# Substitutions in a nanobody against a Deinococcus N-acetyltransferase domain-containing protein

Target sequence: MYVGFLASTQGGEVVAGAGLLVLEWGPSRGDPQPYRARVVNIWTHPDWRRQGLAREGVLACLDAARQRGVTRLSLGTTAAAQGLYASLGFRGSATEMTLVL

Starting nanobody, numbered sequentially: EVQLVESGGGLVQAGGSLRLSCAASGSTFSISRLGWYRQAPGKQRVVVASISSGDILLYSNSVKGRFTISRDNAKNTVYLQMNSLKPEDTAVYYCWLEPSRDLRYWGQGTQVTVSS

Structure prediction before any mutation:
């Protein structure tokens, strides 16, 4: 399931977006609810950066996840965005592994 | 500490319009994020719209183009103009105010009912 958000100026120009992907994960040890979520599609038009738009999009995604009872979220980050996500309570993981096929 | 009072809900026919208002107490209104959630019977609260301290508007895709969020800092009031209402918009609408990331205040809610 995908939940999308768009940020616009007062004149209606779309300048940023955010998305929440809700995944059927199945129950896990310590977390019996079957869903997890991933914050995806965070983008800001270059001319509108540094105005808190990415933060607003992530906060909307967190709100949507909380309202669905989701307790665990993830995202991928660039080095440049890591400070933003840390300020919102995201923590890095030394145990996450990835594979490109 | 902030108190929020919603008004403007009611019964309206499909295709109609309503304007919700939410009056806030306290001095942090102009620097706060503001927004609206709704909760349909038996369902979870979902985001409708928000407005940043810098007046950037965020809408869920389900209401974009039909609903408009705005604020008046002089009156400490946030508004939701709802046009082209559909029966699916039937819900209790809650305003919220967030002066900082870790603190959000909620209103008591106002009922909006859209009949076909």
């Amino acid at each position: 399931m995908y939940v999308g958000f768009l940020a616009s100026t007062q004149g209606g120009e779309v300048v940023a977006g955010a998305g929440l992907l809700v995944l059927e994960w199945g129950p896990s040890r310590g977390d019996p609810q079957p869903y997890r979520a991933r914050v995806v599609n965070i983008w800001t038009h270059p001319d509108w950066r540094r105005q808190g738009l990415a933060r607003e999009g992530v906060l909307a995604c967190l709100d949507a996840a909380r309202q669905r009872g989701v307790t665990r979220l993830s995202l991928g980050t660039t080095a440049a965005a890591q400070g933003l996500y840390a300020s919102l309570g995201f923590r890095g993981s030394a145990t996450e592994m990835t594979l490109v096929l | 500490e902030v108190q929020l009072v919603e008004s403007g809900g009611g019964l309206v026919q499909a295709g109609g319009s309503l304007r919700l208002s939410c009056a806030a107490s306290g001095s942090t209104f102009s620097i706060s994020r503001l927004g609206w959630y709704r909760q349909a019977p038996g369902k979870q609260r979902v985001v409708v719209a928000s407005i940043s301290s810098g007046d950037i508007l965020l809408y869920s895709n389900s209401v974009k183009g039909r609903f408009t969020i705005s604020r008046d800092n002089a009156k400490n009031t946030v508004y939701l103009q709802m046009n082209s209402l559909k029966p699916e918009d039937t819900a209790v609408y809650y305003c919220w105010l967030e002066p900082s990331r870790d603190l959000r205040y909620w209103g008591q809610g106002t009922q909006v009912t859209v009949s076909s």

Every structure and binding outcome here comes from computation rather than measurement.

## Leucine 57 to tyrosine

Does leucine 57 to tyrosine, in CDR2, weaken the interaction? No, predicted binding is essentially unaffected. The starting design has no reliable placement on the target. Tyr57 hydrogen-bonds backbone to backbone with target Ser8 and rests against Thr9 and Gln10, but this brings no clear gain and is not kept.

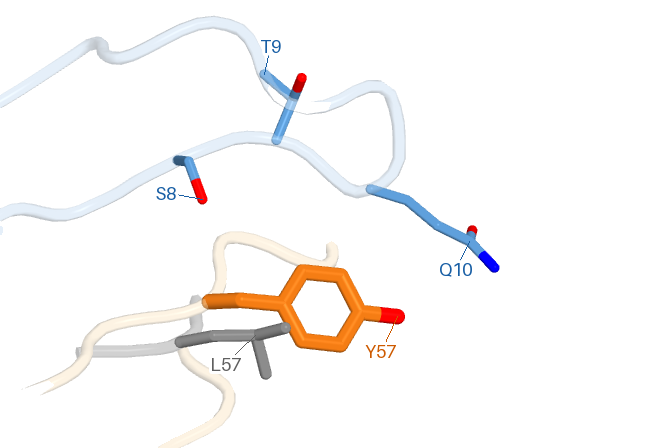
Leucine 57 (old side chain, gray) to tyrosine (new, orange), with target Ser8, Thr9 and Gln10 in blue. These views use one predicted model apiece and draw its polar contacts as dashes; the description keeps to bonds found in a majority of the models.

## Tyrosine 59 to threonine

Would the tyrosine 59 to threonine variant bind less well? No, it is predicted to bind better, and becomes the parent sequence. CDR2 now settles, with Thr59 making a backbone hydrogen bond to Leu6 in a target strand. Threonine favors extended backbones, which may help this pairing.

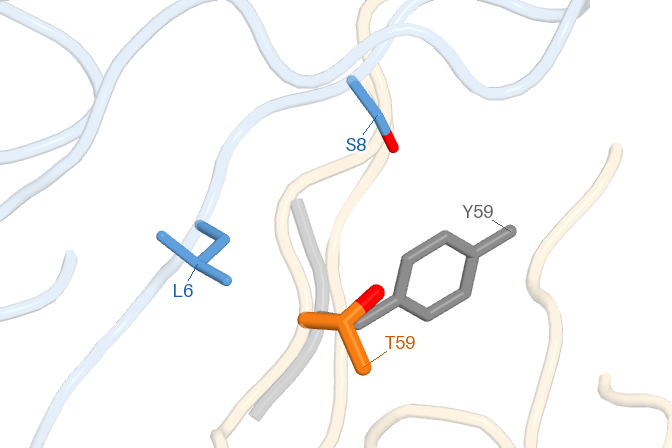
Tyrosine 59 to threonine, with target Leu6 and Ser8.

## Isoleucine 56 to asparagine

Does the isoleucine 56 to asparagine variant bind less or more avidly than the parent sequence? Less avidly, the model predicts. In CDR2, Ile56 lies against target Ala7, Thr9 and Leu53, whereas the variant has no dependable pose. A polar amide probably suits this largely nonpolar patch poorly.

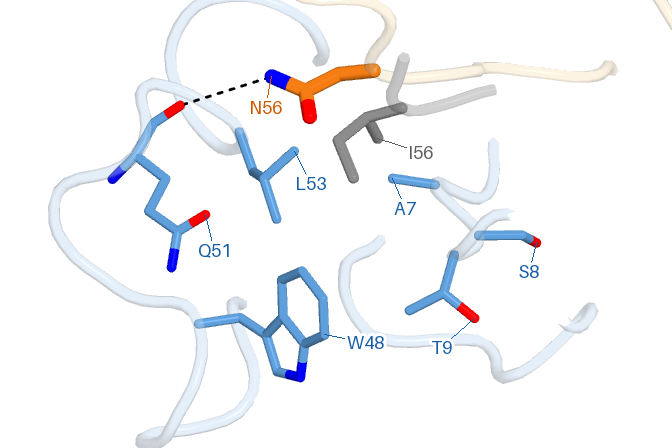
Isoleucine 56 to asparagine, with target Ala7, Thr9 and Leu53.

## Isoleucine 56 to methionine, leucine 57 to asparagine

Do isoleucine 56 to methionine and leucine 57 to asparagine weaken the interaction? Yes, predicted binding weakens. Ile56's packing and Leu57's backbone bond to target Ser8 give way to an uncertain pose. Methionine is nonpolar, so isoleucine's branched shape may matter, though either substitution could be responsible.

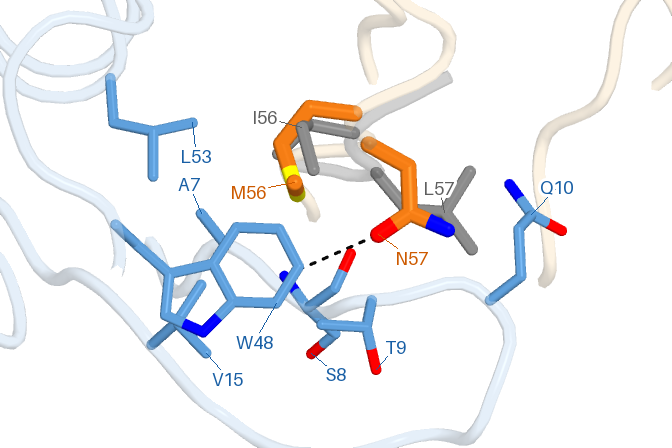
Isoleucine 56 to methionine and leucine 57 to asparagine, with target Ala7, Ser8 and Leu53.

## Arginine 33 to threonine, leucine 58 to glutamine

Would a variant with arginine 33 to threonine and leucine 58 to glutamine bind less well? Yes, far less well in the prediction, with no settled pose. Arg33, in CDR1, forms a salt bridge with target Glu56 and touches Leu59, while CDR2's Leu58 leans on that same glutamate. Losing the charge, the nonpolar packing or both could explain it.

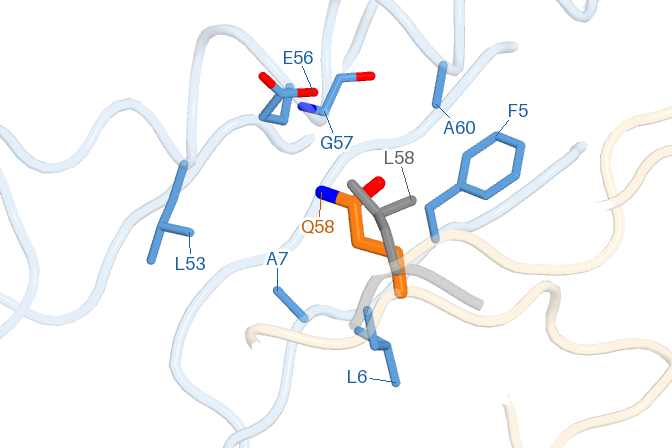
Leucine 58 to glutamine, with target Ala7, Glu56 and Ala60.

## Isoleucine 51 to valine, arginine 101 to histidine

With isoleucine 51 to valine and arginine 101 to histidine, is binding less or more avid? It is predicted to be less avid, and the placement becomes unclear. CDR2's Ile51 only grazes target Gln10. CDR3's Arg101 hydrogen-bonds to the backbone of target Ser87, despite the like-charged Arg55 nearby. Histidine may be too short for that bond, but its effect is not isolated.

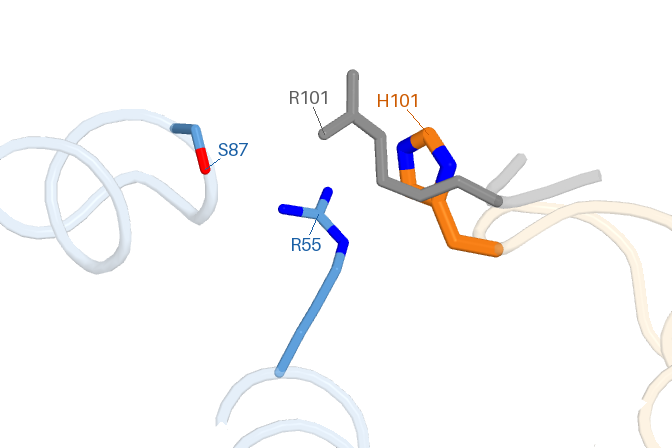
Arginine 101 to histidine, with target Arg55 and Ser87.

## Serine 52 to tyrosine

Does serine 52 to tyrosine weaken the interaction? Yes, the modelled interaction weakens. Ser52, in CDR2, just brushes target Glu56, and the variant cannot be placed reliably. There may be too little room for a ring beside this target helix.

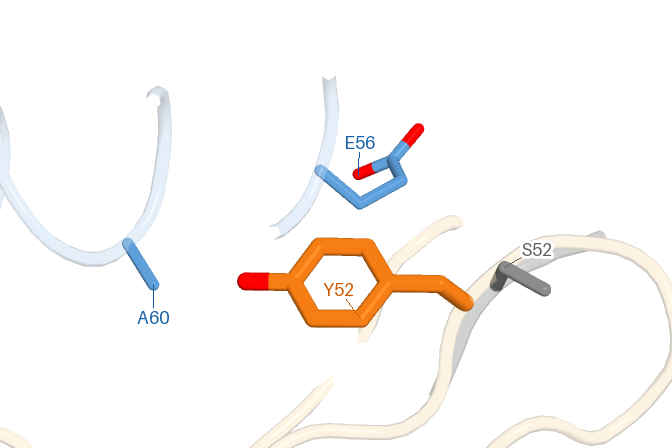
Serine 52 to tyrosine, with target Glu56 and Ala60.

## Leucine 57 to proline, leucine 58 to glutamine

Would leucine 57 to proline with leucine 58 to glutamine bind less well? Yes, predicted binding is far poorer, without a trustworthy pose. Proline lacks an amide hydrogen and could disrupt the backbone pairing with target Ser8. Glutamine again replaces the leucine resting on target Glu56, so the blame cannot be divided.

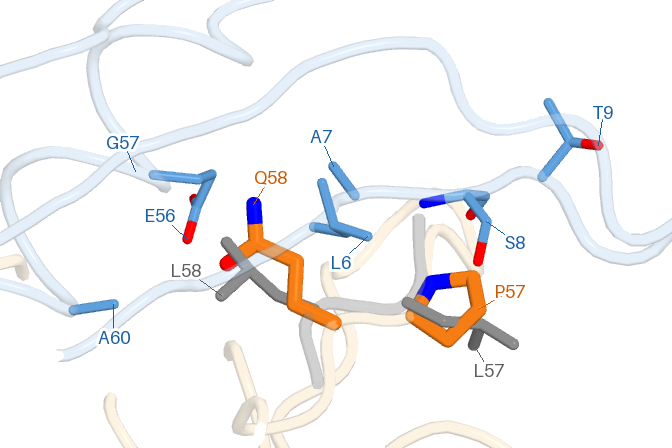
Leucine 57 to proline and leucine 58 to glutamine, overlaid on the parent sequence's pose, with target Ser8 and Glu56.

## Aspartate 55 to glycine, leucine 57 to methionine

Do aspartate 55 to glycine and leucine 57 to methionine make binding less or more avid? More avid, by prediction, and both enter the parent sequence. In CDR2, Gly55 gives up aspartate's contact with target Gln10, while Met57 picks up that residue and keeps the Ser8 backbone bond. Elsewhere, Arg101 gains a hydrogen bond to the backbone of target Leu88, and Ile56 leaves target Ala7. Neither substitution can take sole credit.

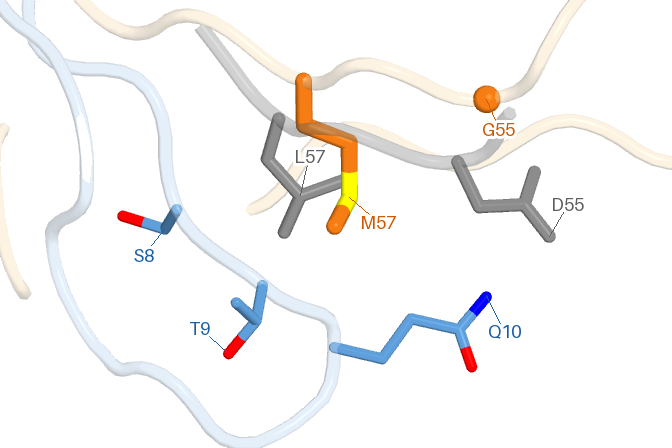
Aspartate 55 to glycine and leucine 57 to methionine, with target Ser8 and Gln10.

## Leucine 58 to valine

Does leucine 58 to valine weaken the interaction? No, the predicted interaction tightens greatly, and this becomes the parent sequence. Val58 keeps leucine's contacts with target Ala7 and Glu56 and adds Phe5. A compact, strand-favoring side chain plausibly fits better between the target's strand and helix.

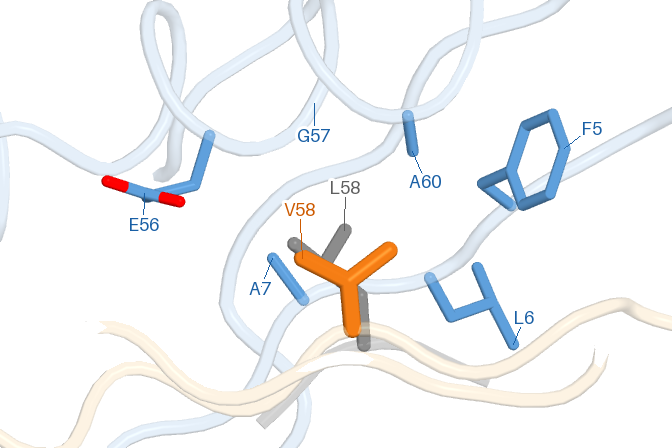
Leucine 58 to valine, with target Phe5, Ala7 and Glu56.

## Valine 58 to phenylalanine, threonine 59 to glycine

Would valine 58 to phenylalanine with threonine 59 to glycine bind less well? Yes, it is expected to bind far less well. Phe58 trades target Phe5 for Gly57, while Gly59 keeps the backbone bond to target Leu6. The binder's Tyr37 loses its hydrogen bond to target Gln67, and Ile56 leaves target Gly52 and Glu56. The ring may displace the binder, or glycine may loosen its strand.

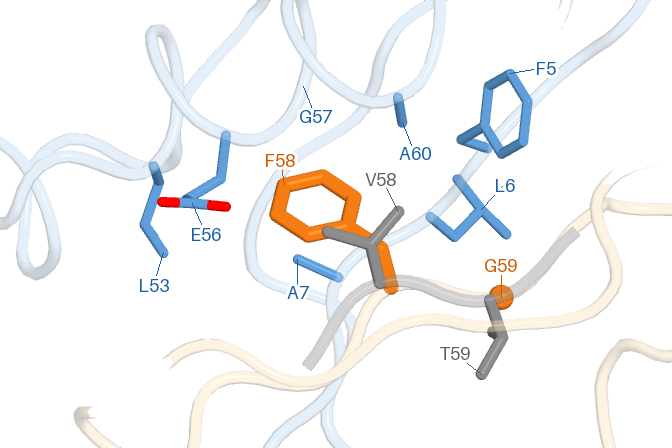
Valine 58 to phenylalanine and threonine 59 to glycine, with target Phe5, Leu6 and Gly57.

## Valine 58 to tyrosine

Does the valine 58 to tyrosine variant bind less or more avidly? Far less avidly, the model says. Tyr58 retains valine's partners, also reaches target Leu6, Gly17 and Gly57, and hydrogen-bonds to the backbone of target Leu53 and Gly57. These added contacts do not explain the loss, though crowding might.

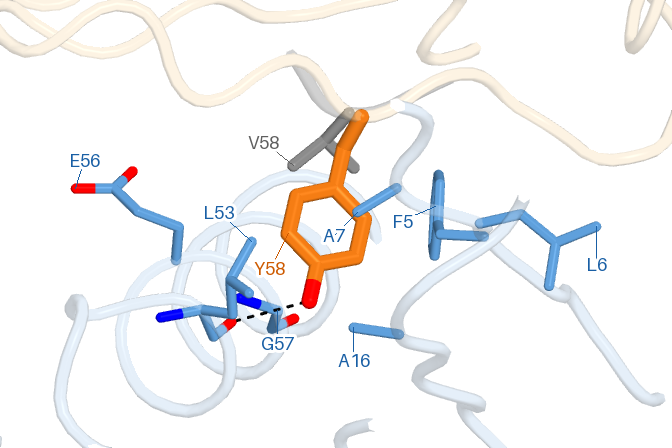
Valine 58 to tyrosine, with target Phe5, Leu53 and Gly57.

## Arginine 33 to valine, glycine 54 to serine

Do arginine 33 to valine and glycine 54 to serine weaken the interaction? Yes, predicted binding falls sharply, leaving no clear pose. Arg33 by now bridges to both target Glu56 and Asp63, which valine cannot do. CDR2's Gly54 only skims target Gln10, so the lost charge is the likelier, though unproven, cause.

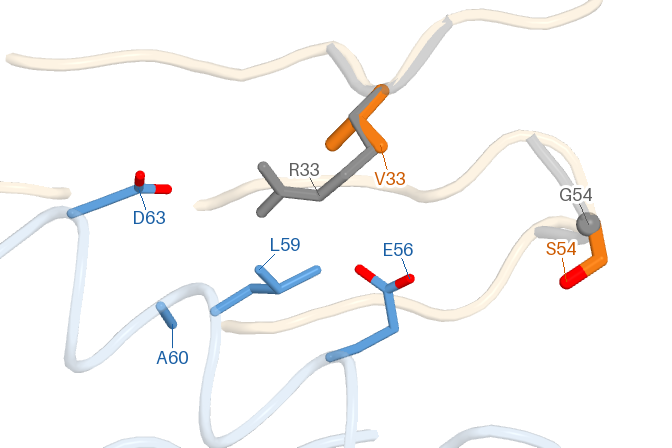
Arginine 33 to valine and glycine 54 to serine, overlaid on the parent sequence's pose, with target Glu56 and Asp63.

## Arginine 33 to tyrosine

Would the arginine 33 to tyrosine variant bind less well? Yes, far less well as computed, and its position is unresolved. Tyrosine might mimic arginine's packing on target Leu59, but cannot form its salt bridges. This lone substitution supports the inference that the acidic helix face needs a positive partner.

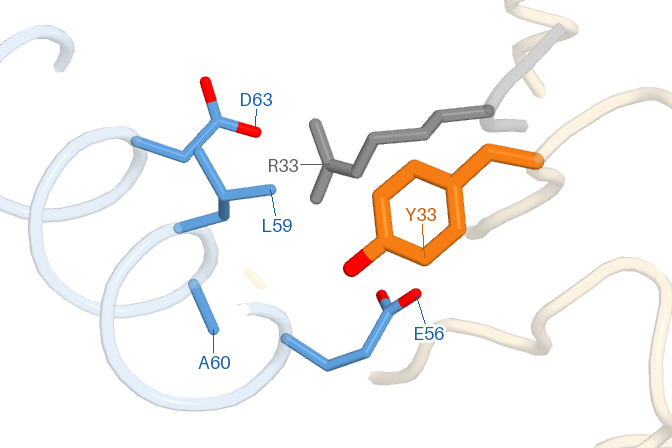
Arginine 33 to tyrosine, with target Glu56, Leu59 and Asp63.

## Valine 58 to threonine

Is the valine 58 to threonine variant a less or more avid binder? Less avid, according to the prediction. Thr58 still touches target Phe5 but loses Ala7 and Glu56. Threonine nearly matches valine's shape, suggesting that the site prefers a methyl to a hydroxyl.

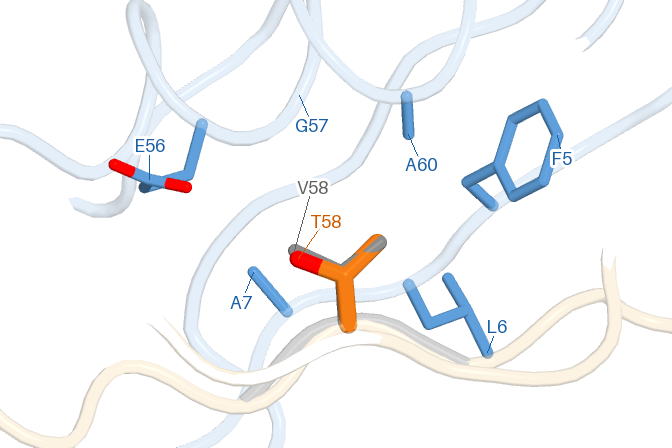
Valine 58 to threonine, with target Phe5, Ala7 and Glu56.

## Methionine 57 to serine

Does methionine 57 to serine weaken the interaction? No, modelled binding is about the same, and methionine stays. Ser57 loses the packing on target Ser8 and Gln10 but keeps the backbone bond to Ser8, while Val58 gains contact with target Ala60. The backbone seems to matter more than the side chain here.

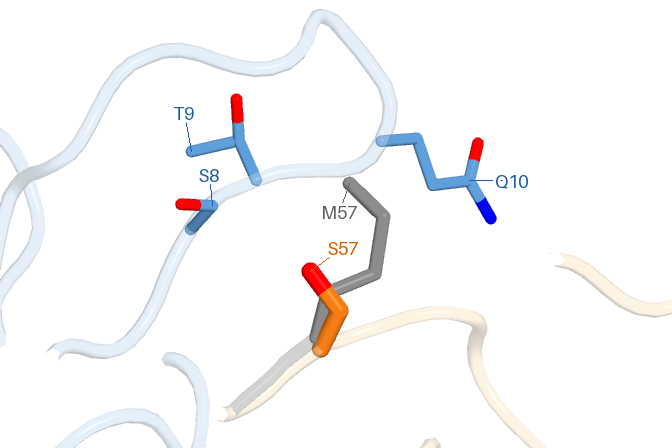
Methionine 57 to serine, with target Ser8 and Gln10.

## What this target wants from a binder

The best design carries aspartate 55 to glycine, leucine 57 to methionine, leucine 58 to valine and tyrosine 59 to threonine. It is predicted to bind far better than the start, with moderate confidence in its interface.

Final sequence: EVQLVESGGGLVQAGGSLRLSCAASGSTFSISRLGWYRQAPGKQRVVVASISSGGIMVTSNSVKGRFTISRDNAKNTVYLQMNSLKPEDTAVYYCWLEPSRDLRYWGQGTQVTVSS

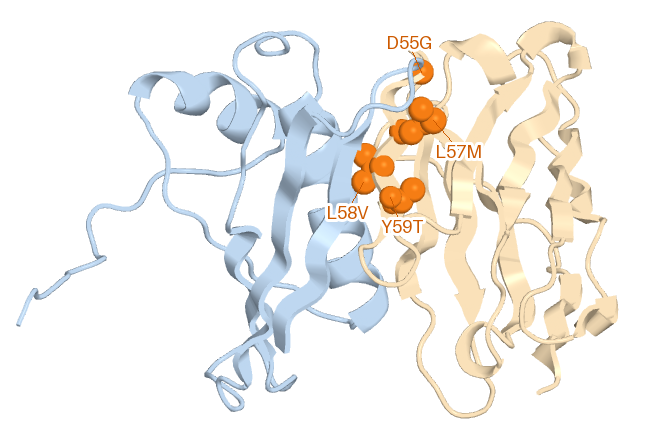
The final complex, with the target pale blue, the binder pale orange and substituted side chains as orange spheres.

The predictions favor backbone pairing of binder residues 57, 59 and 61 with target Ser8, Leu6 and Gly4. Position 57 tolerates varied side chains, and threonine beats tyrosine at 59. Beside them, the target appears to want branched nonpolar residues: valine at 58 against its Phe5, Ala7 and Glu56, and isoleucine at 56 against its Leu53.

They also favor arginine at binder position 33, facing target Glu56 and Asp63. Supporting contacts, not tested individually, include binder Arg104 with target Asp63, Arg101 with target Leu88, and framework Tyr37 and Arg45 with target Gln67.

The predictions argue against an uncharged residue at 33, tyrosine at 52, asparagine at 56, and aromatic or polar residues at 58. Proline at 57 is also suspect, though it appears only alongside another substitution.